Biochemist: The target is UPF0102 protein ENT14_01950, from unclassified Spirochaetota.

Its sequence is: MNNHQYGNQGEALAKDFIEKQGFTVIEQNFRYGRYGEIDIIGIKDSLLVFFEVKTRHTSSYGNPSYAITYKKKNALRAVATYFLLQNPQYNSKNYTLRFDCITILGQTIEWIQDIVR

The starting antibody Fv, numbered sequentially along each chain, is: VH: EVQLQESGPSLVKPSQTLSLTCSVTGDSVSNHRYSWIRKFPGNKLEYMGYITPDGSTFYHPSLKSRISITRDTSKNQYYLQLNSVTTEDTATYYCARFPYEYWGQGTSVTVSS VL: DIVLTQSPATLSVTPGDSVSLSCRASQSVDDVLHWYQQKSHESPRLLIKYADQLVSGIPSRFSGSGSGTDFTLSINSVETEDFGMYFCQQSLSAQETFGGGTKLEIK

Here is the predicted structure of the unmutated complex.
């Protein structure tokens, strides 16, 4: 299975997981030009969350845990800022904004909340 | 495969309300941002507004006093309502899904007495 | 609103010619600019997204370039099926706008 197949399968699993947590998914693969994209954007009550989905290969040696780099954090903030320009209706409410990560190894899902401060 | 199809009257009298339906297949209308866009005689395209999966809406400021976009998830449809139409609202109306790779076929609406 | 100005308004060419269509924005739209083709009695067809990303299924003779305020759609060796209207569109903000279009017609 190549990286595209893992990515597509992983995003579908993440979306299902996120919806089961009570979120309404309002965007997928939301791109801000060449600056980057956010994999899933969800809303639950007054919480607006920008999800990064990471799919890992099933290897005993495994990829190192992907720390969210300073550069990646800035890209996520830029894409989120653009999202709010495109969707000003979320500016008119008292939404709490948060960035989370969903990691997937095979069928195992880990939800890491609040990865950007 | 995602398909969108507009339906509604082809002729509306001035001062009346224009009501259009977009029927969606291959996707739930609550899964993506769905928009209305119109094309005037002379090939000018105008973005009108959208509805998001959580039901919130955005309307272009030039239309916000007259426009309403709603949906019915059980019928998998979303709707345009444009109040107090004039002959300047004569256009072809399109429904489209963001990002706009999917468009309906368009429905031609003439506003005339 | 962000005004998109397309030029020329009409471009008359012979099949096989290579052409460039211009779109200028009244203020920067970064690279959040898209190109559409619309033939008579058809819906708009997305060709290029984010200035230079060719949409899957669109022939490789189409390409896009630019950022900020100046954008170009290029068609290398125009084919008879390419005649029609071409629109640019910005989606930087919720107040999305379209250019006035360029008509590509047979000479």
């Amino acid at each position: 299975m190549n990286n595209h197949q893992y990515g597509n399968q992983g995003e579908a699993l993440a979306k299902d997981f996120i919806e089961k947590q009570g979120f309404t998914v309002i965007e997928q693969n939301f791109r801000y030009g060449r600056y980057g994209e956010i994999d899933i954007i969800g809303i639950k009550d007054s919480l607006l969350v920008f999800f990064e989905v990471k799919t890992r290969h099933t290897s005993s040696y495994g990829n190192p845990s992907y720390a969210i780099t300073y550069k990646k954090k800035n890209a996520l903030r830029a894409v989120a800022t653009y999202f709010l320009l495109q969707n000003p209706q979320y500016n008119s409410k008292n939404y709490t904004l948060r960035f989370d990560c969903i990691t997937i190894l095979g069928q195992t899902i880990e939800w890491i909340q609040d990865i950007v401060r | 495969e995602v398909q969108l199809q507009e339906s509604g009257p082809s002729l509306v009298k001035p001062s009346q309300t224009l009501s259009l339906t977009c029927s969606v297949t291959g996707d739930s209308v609550s899964n993506h941002r769905y928009s209305w866009i119109r094309k005037f005689p002379g090939n000018k395209l105008e973005y009108m507004g959208y509805i998001t999966p959580d039901g919130s809406t955005f309307y272009h400021p030039s239309l916000k006093s007259r426009i309403s976009i709603t949906r019915d998830t059980s019928k998998n449809q979303y709707y345009l309502q444009l109040n107090s139409v004039t002959t300047e609202d004569t256009a072809t109306y399109y429904c489209a899904r963001f990002p706009y790779e999917y468009w309906g076929q368009g429905t031609s609406v003439t506003v005339s007495s | 609103d962000i005004v998109l100005t397309q030029s020329p308004a009409t471009l008359s060419v012979t099949p096989g010619d290579s052409v460039s269509l211009s779109c200028r924005a009244s203020q920067s739209v970064d690279d959040v600019l898209h190109w559409y083709q619309q033939k008579s009695h058809e819906s708009p067809r997305l060709l290029i997204k984010y200035a230079d990303q060719l949409v899957s299924g669109i022939p490789s003779r189409f390409s896009g370039s630019g950022s900020g305020t100046d954008f170009t759609l290029s068609i290398n060796s125009v084919e008879t099926e390419d005649f029609g209207m071409y629109f640019c569109q910005q989606s930087l903000s919720a107040q999305e706008t379209f250019g006035g279009g360029t008509k590509l017609e047979i000479k």

Structural biologist: All structures and outcomes here are a model's predictions, plausible but unconfirmed by measurement.

Biochemist: What happens with light-chain p.Ser91Met and p.Leu92Glu?

Structural biologist: Ser91 hydrogen-bonds through its backbone to target Tyr82 and Gln86, and Leu92 rests against Tyr82. Predicted affinity is essentially unchanged, so the starting design remains the parent sequence. Met91 keeps both bonds, which need no particular side chain, while Glu92 only grazes target Tyr82 and Leu85.

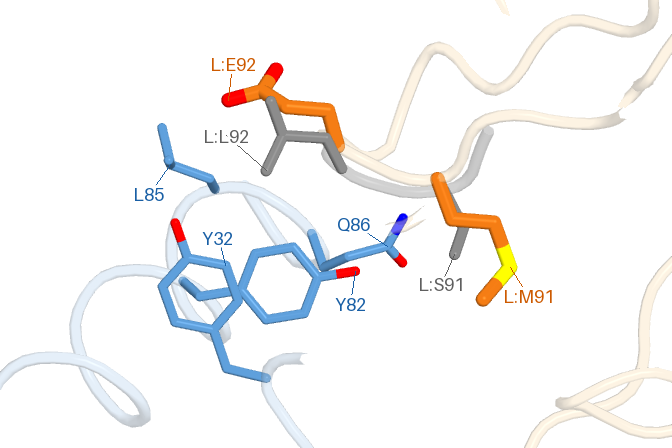
Light-chain p.Ser91Met and p.Leu92Glu, with old side chains gray, new ones orange, and target Tyr82, Leu85 and Gln86 blue. Here and below, any dashes link polar atoms that lie close in one sampled model; the text follows the consensus of the predictions, so the two can differ.

Biochemist: What about heavy-chain p.Phe58Tyr with light-chain p.Asp30Asn and p.Ser91Asp?

Structural biologist: Phe58 lies against target Pro88, Asp30 hydrogen-bonds to target Tyr32, and Ser91 makes those backbone bonds. Predicted affinity is higher, and this candidate becomes the parent sequence. Those contacts persist, and the Asp91 side chain gains a hydrogen bond to target Tyr82. That may help, though no change is isolated. Light-chain Asp31 loses contact with target Gly33, and light-chain Glu96 its bond to target Gln86.

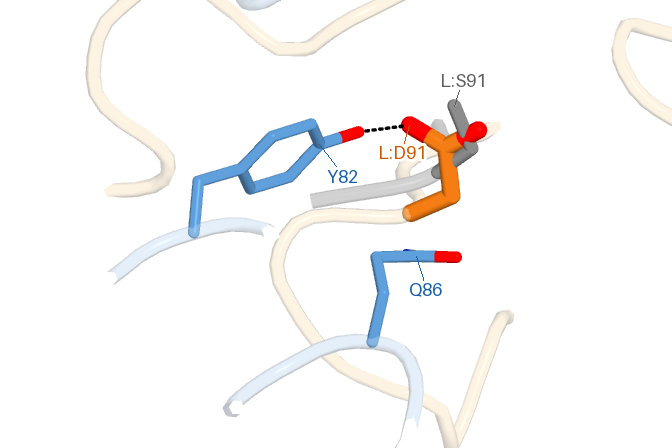
Light-chain p.Ser91Asp beside target Tyr82 and Gln86.

Biochemist: And heavy-chain p.Pro53Leu with light-chain p.Gln53Phe?

Structural biologist: Pro53 sits against target Ile26, while Gln53 brushes target Gly33 and Arg34. The pair is computed to be unfavorable and is dropped. Leu53 reaches target Ile26 and Glu27, but Phe53 finds no stable partner, and heavy-chain Phe98 leaves target Phe30. Losing that aromatic contact may contribute.

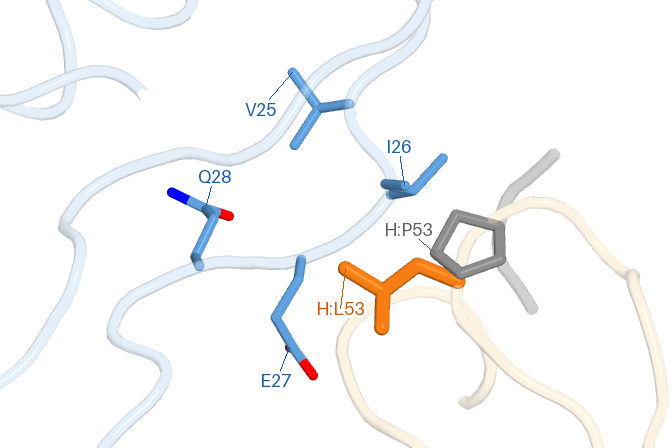
Heavy-chain p.Pro53Leu near target Ile26 and Glu27.

Biochemist: How do heavy-chain p.Asp54Glu, p.Ser56Thr and p.Phe98Gly fare?

Structural biologist: Asp54 touches target Ile26 and Ile43 and hydrogen-bonds to Tyr90. Ser56 bonds to target Gln89 and Tyr90, and Phe98 meets target Phe30. Predicted affinity is much lower, so the parent sequence stays. No reliable binding arrangement emerges. Removing a ring and enlarging two small polar residues could each spoil the fit.

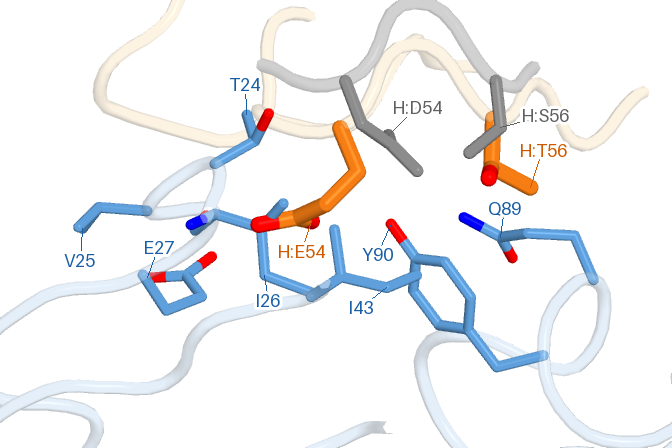
Heavy-chain p.Asp54Glu and p.Ser56Thr, overlaid on the parent pose near target Ile26, Gln89 and Tyr90.

Biochemist: What comes of heavy-chain p.Thr52Ser and p.Pro99Gly?

Structural biologist: Thr52 skims target Asn87, Gln89 and Tyr90, and Pro99 has no lasting target contact. The candidate is computed to be favorable, and both changes carry forward. Ser52 hydrogen-bonds to target Gln89, while Gly99 stays unengaged. Heavy-chain Arg33 trades a bond to the target Gln86 backbone for a salt bridge with target Glu27. Heavy-chain Phe98 shifts from target Phe30 to Gln86, and light-chain Asp91 loses its side-chain bond to target Tyr82. Glycine's flexibility may permit this resettling.

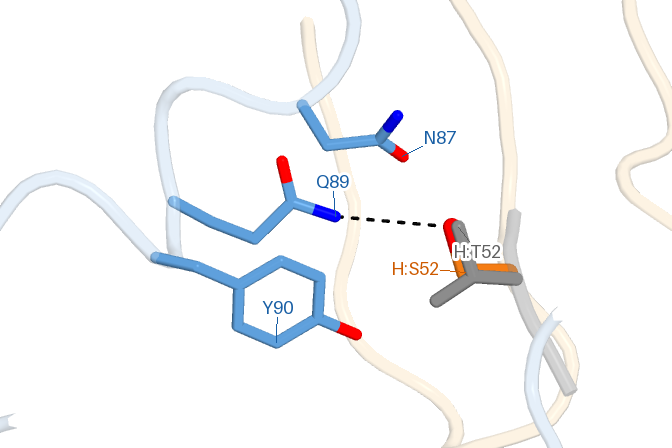
Heavy-chain p.Thr52Ser beside target Asn87, Gln89 and Tyr90.

Biochemist: What about heavy-chain p.Pro53Tyr with light-chain p.Ala94Gly?

Structural biologist: Pro53 contacts target Ile26. Ala94 nestles against target Gln86 and Pro88 and shares a backbone hydrogen bond with Leu85. This pair is computed to be strongly unfavorable and is discarded. The model cannot place the antibody confidently. Tyrosine may crowd its site, or glycine may loosen the light-chain loop.

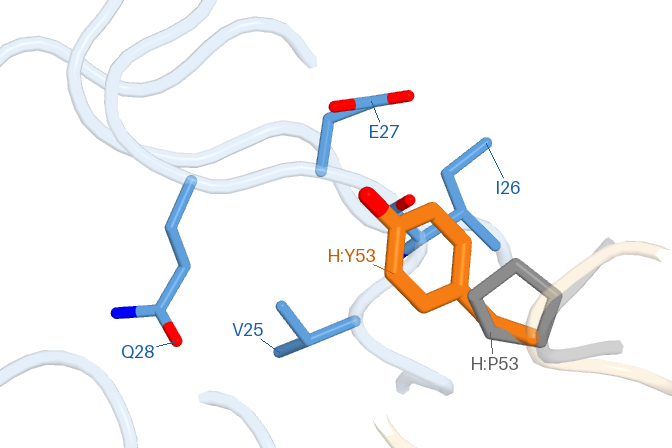
Heavy-chain p.Pro53Tyr, superimposed on the parent pose near target Ile26 and Glu27.

Biochemist: And heavy-chain p.Phe98Asn with light-chain p.Tyr50Asn and p.Ala94Asn?

Structural biologist: Phe98 leans on target Gln86. Tyr50 covers target Arg31 and Gly33, bonding to the Arg31 backbone, and Ala94 meets target Leu85, Gln86 and Pro88. Predicted affinity is far lower, and nothing is kept. Without a dependable complex, I can only suspect the loss of two aromatic surfaces.

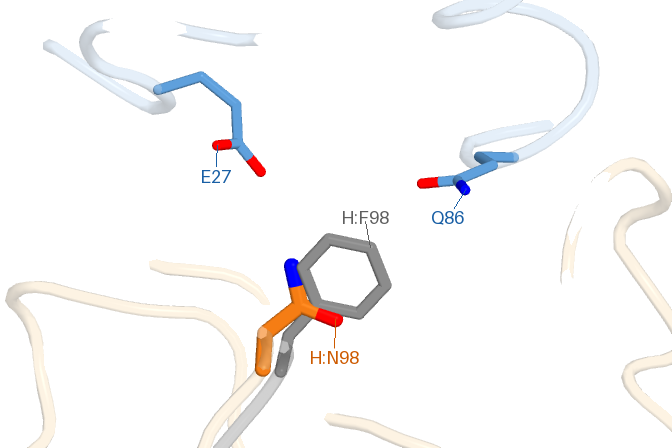
Heavy-chain p.Phe98Asn, placed on the parent pose beside target Glu27 and Gln86.

Biochemist: How about heavy-chain p.Tyr50Phe and p.Phe98Tyr?

Structural biologist: This Tyr50 hydrogen-bonds to target Asn87, Gln89 and the Gln86 backbone, while Phe98 touches Gln86. Predicted affinity is about the same, so the parent sequence stands. Phe50 loses those bonds but stays against Gln89, and Tyr98 adds a bond to Gln86. Heavy-chain Arg33 exchanges its salt bridge for a bond to the target Gln86 backbone. Gains and losses may cancel.

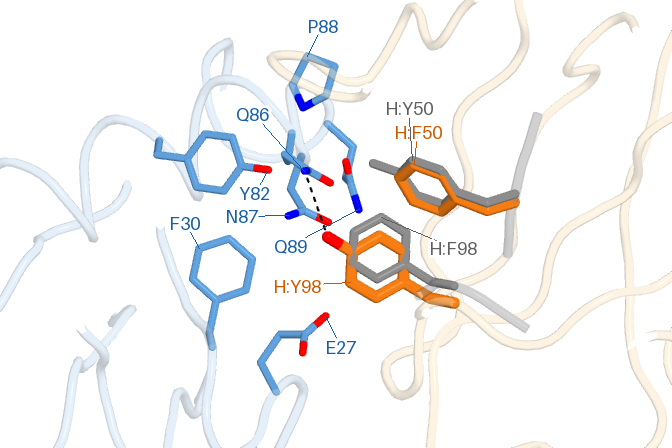
Heavy-chain p.Tyr50Phe and p.Phe98Tyr around target Gln86, Asn87 and Gln89.

Biochemist: What follows from heavy-chain p.Arg33Asp with light-chain p.Tyr50Gly and p.Leu92Ile?

Structural biologist: Arg33 pairs with target Glu27 and bonds to Gln86, Tyr50 covers target Arg31 and Gly33, and Leu92 touches target Tyr82. The set is computed to be highly unfavorable and is left behind. No trustworthy pose results. Aspartate would probably repel Glu27, and glycine removes the ring's entire packing surface.

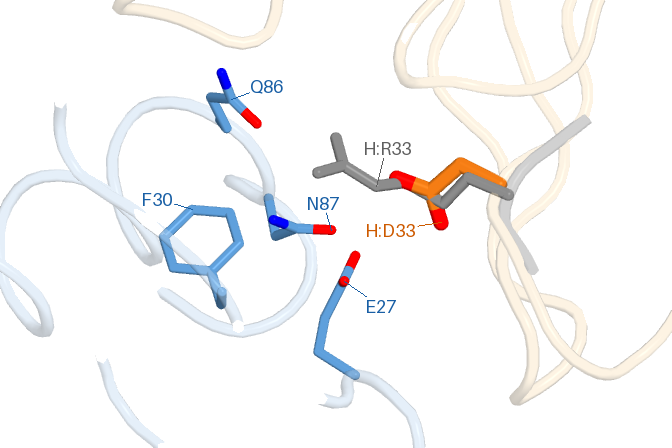
Heavy-chain p.Arg33Asp, overlaid on the parent pose near target Glu27 and Gln86.

Biochemist: And light-chain p.Asp31Tyr with p.Tyr50Ile?

Structural biologist: Asp31 holds target Arg34 by a salt bridge and a bond to its backbone, while Tyr50 engages target Arg31 and Gly33. Predicted affinity is lower, leaving the parent sequence in place. Tyr31 touches and hydrogen-bonds to Arg34 but cannot pair with its charge, and Ile50 reaches only Gly33. Poorer engagement of both arginines is a likely cause.

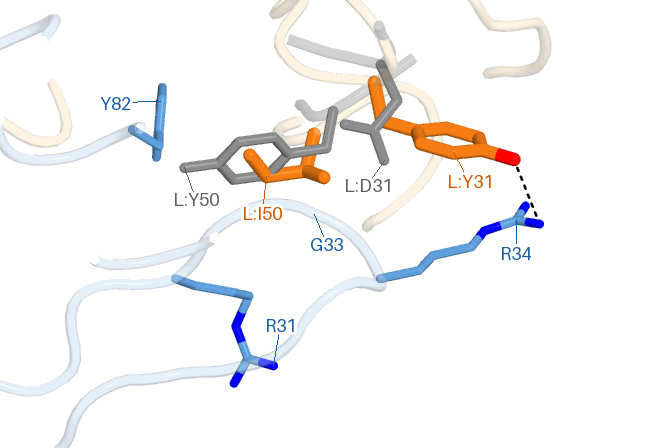
Light-chain p.Asp31Tyr and p.Tyr50Ile facing target Arg31, Gly33 and Arg34.

Biochemist: What do light-chain p.Gln53Glu and p.Glu96Val do?

Structural biologist: Gln53 scarcely reaches target Gly33, and Glu96 now lacks a consistent target partner. With higher predicted affinity, this candidate becomes the parent sequence. Glu53 forms a salt bridge with target Arg31, plausibly offsetting the positive charge of light-chain Lys49, now close to that arginine. Val96 remains unengaged, and heavy-chain Phe98 regains target Phe30.

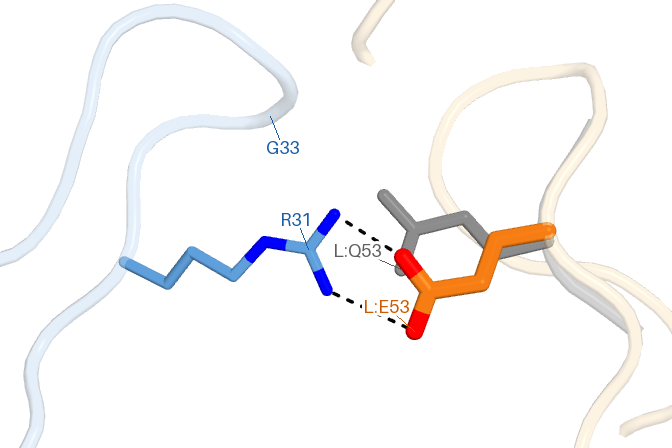
Light-chain p.Gln53Glu beside target Arg31 and Gly33.

Biochemist: What about heavy-chain p.Tyr50Trp with light-chain p.Asp31Gln and p.Ala94Glu?

Structural biologist: Tyr50 bonds to target Gln86, Asn87 and Gln89, Asp31 pairs with target Arg34, and Ala94 meets target Leu85, Gln86 and Pro88. Predicted affinity is much lower, so these are dropped. Glu94 preserves alanine's contacts, but Gln31 loses the salt bridge and Trp50 makes only glancing contact. Heavy-chain Ser52 and Tyr58 and light-chain Ser93 also lose contacts, suggesting that bulky tryptophan disturbs its surroundings.

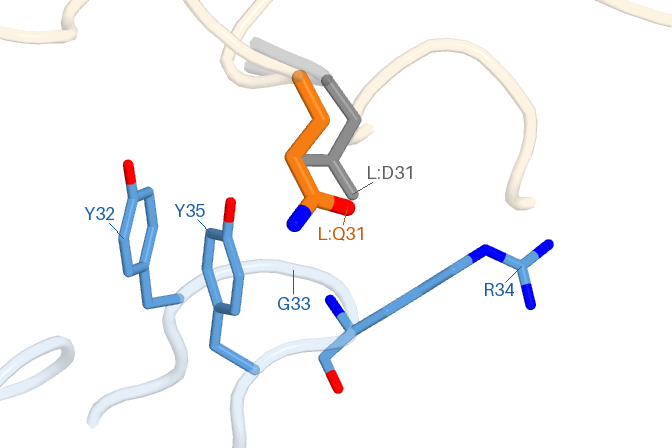
Light-chain p.Asp31Gln near target Gly33 and Arg34.

Biochemist: And heavy-chain p.Tyr50Gln and p.Pro53Val with light-chain p.Glu53Gln?

Structural biologist: Tyr50 makes those same bonds, Pro53 rests on target Ile26, and Glu53 pairs with target Arg31. The combination is computed to be strongly unfavorable and is not retained. Val53 still meets Ile26, but Gln50 bonds only to target Asn87, and Gln53 forfeits the salt bridge. Light-chain Tyr50 stops packing against target Arg31, and light-chain Asp91 loses its backbone bond to target Tyr82. These losses probably add up.

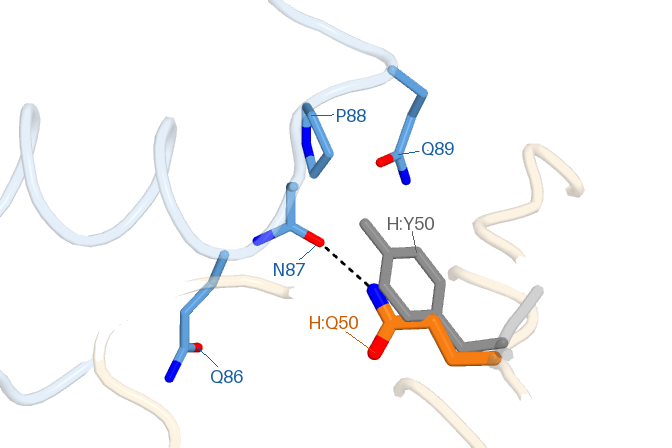
Heavy-chain p.Tyr50Gln beside target Gln86, Asn87 and Gln89.

Biochemist: How does heavy-chain p.Arg33Met fare with light-chain p.Tyr50Gln?

Structural biologist: Arg33 engages target Glu27, Gln86 and Asn87, and Tyr50 lies over target Arg31 and Gly33. Predicted affinity is far lower, and the parent sequence holds. The antibody's placement is uncertain, but the missing charge or the missing ring could be responsible.

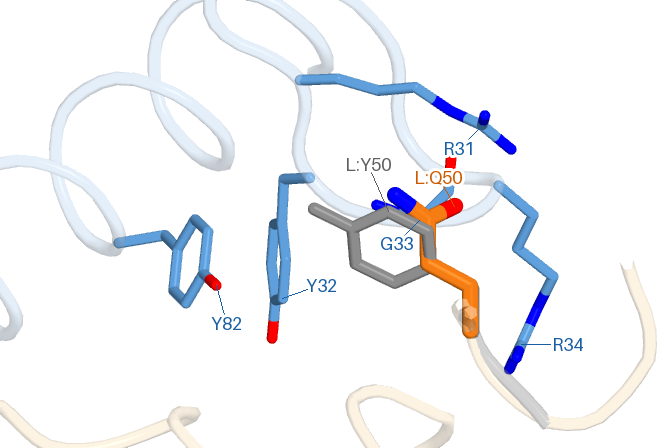
Light-chain p.Tyr50Gln, superimposed on the parent pose near target Arg31, Tyr32 and Gly33.

Biochemist: What about heavy-chain p.Ser52Gln and p.Phe98Tyr with light-chain p.Tyr50Phe?

Structural biologist: Ser52 bonds to target Gln89, Phe98 touches target Phe30 and Gln86, and Tyr50 bonds to the target Arg31 backbone. The candidate is computed to be favorable, and all three changes are kept. Gln52 bonds to target Asn87, and Tyr98 retains its packing while adding a bond to Gln86. Phe50 gives up the hydrogen bond but covers target Arg31, Tyr32 and Gly33, suggesting that the ring matters more there than the hydroxyl.

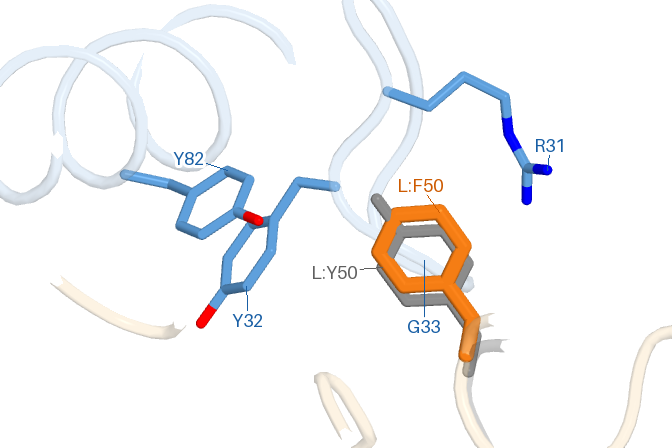
Light-chain p.Tyr50Phe beside target Arg31, Tyr32 and Gly33.

Biochemist: Which design is best overall?

Structural biologist: That last candidate, with much higher predicted affinity than the start. It carries heavy-chain Gln52, Tyr58, Tyr98 and Gly99, and light-chain Asn30, Phe50, Glu53, Asp91 and Val96.

Its sequence is: VH: EVQLQESGPSLVKPSQTLSLTCSVTGDSVSNHRYSWIRKFPGNKLEYMGYIQPDGSTYYHPSLKSRISITRDTSKNQYYLQLNSVTTEDTATYYCARYGYEYWGQGTSVTVSS VL: DIVLTQSPATLSVTPGDSVSLSCRASQSVNDVLHWYQQKSHESPRLLIKFADELVSGIPSRFSGSGSGTDFTLSINSVETEDFGMYFCQQDLSAQVTFGGGTKLEIK

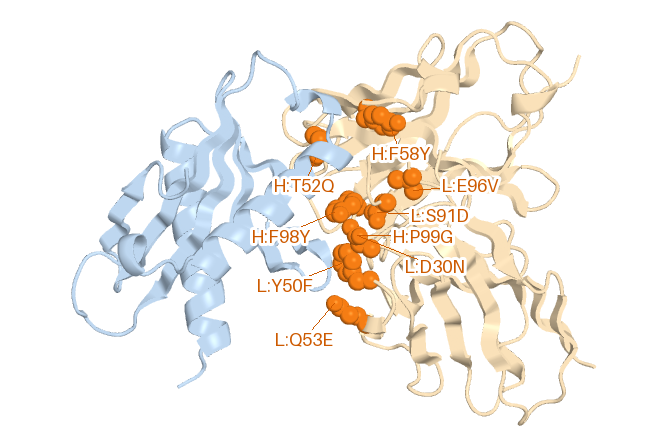
The final complex, with the target pale blue, the binder pale orange, and side chains differing from the start as orange spheres.

Biochemist: What does this target want from a binder?

Structural biologist: The changes come in groups, so individual preferences are inferences. The predictions favor complementary charges: heavy-chain Arg33 opposite target Glu27, and light-chain Asp31 and Glu53 opposite target Arg34 and Arg31, respectively. They favor tyrosine or phenylalanine at light-chain position 50 over target Arg31 and Gly33, at heavy-chain 98 against target Phe30 and Gln86, and at heavy-chain 50 beside target Gln89. They also favor compact residues at heavy-chain Pro53, Asp54 and Ser56, around target Ile26 and Tyr90, and at light-chain Ala94, by target Leu85 and Pro88. They argue against removing those charges or rings, putting tryptophan at heavy-chain 50, or enlarging the compact residues.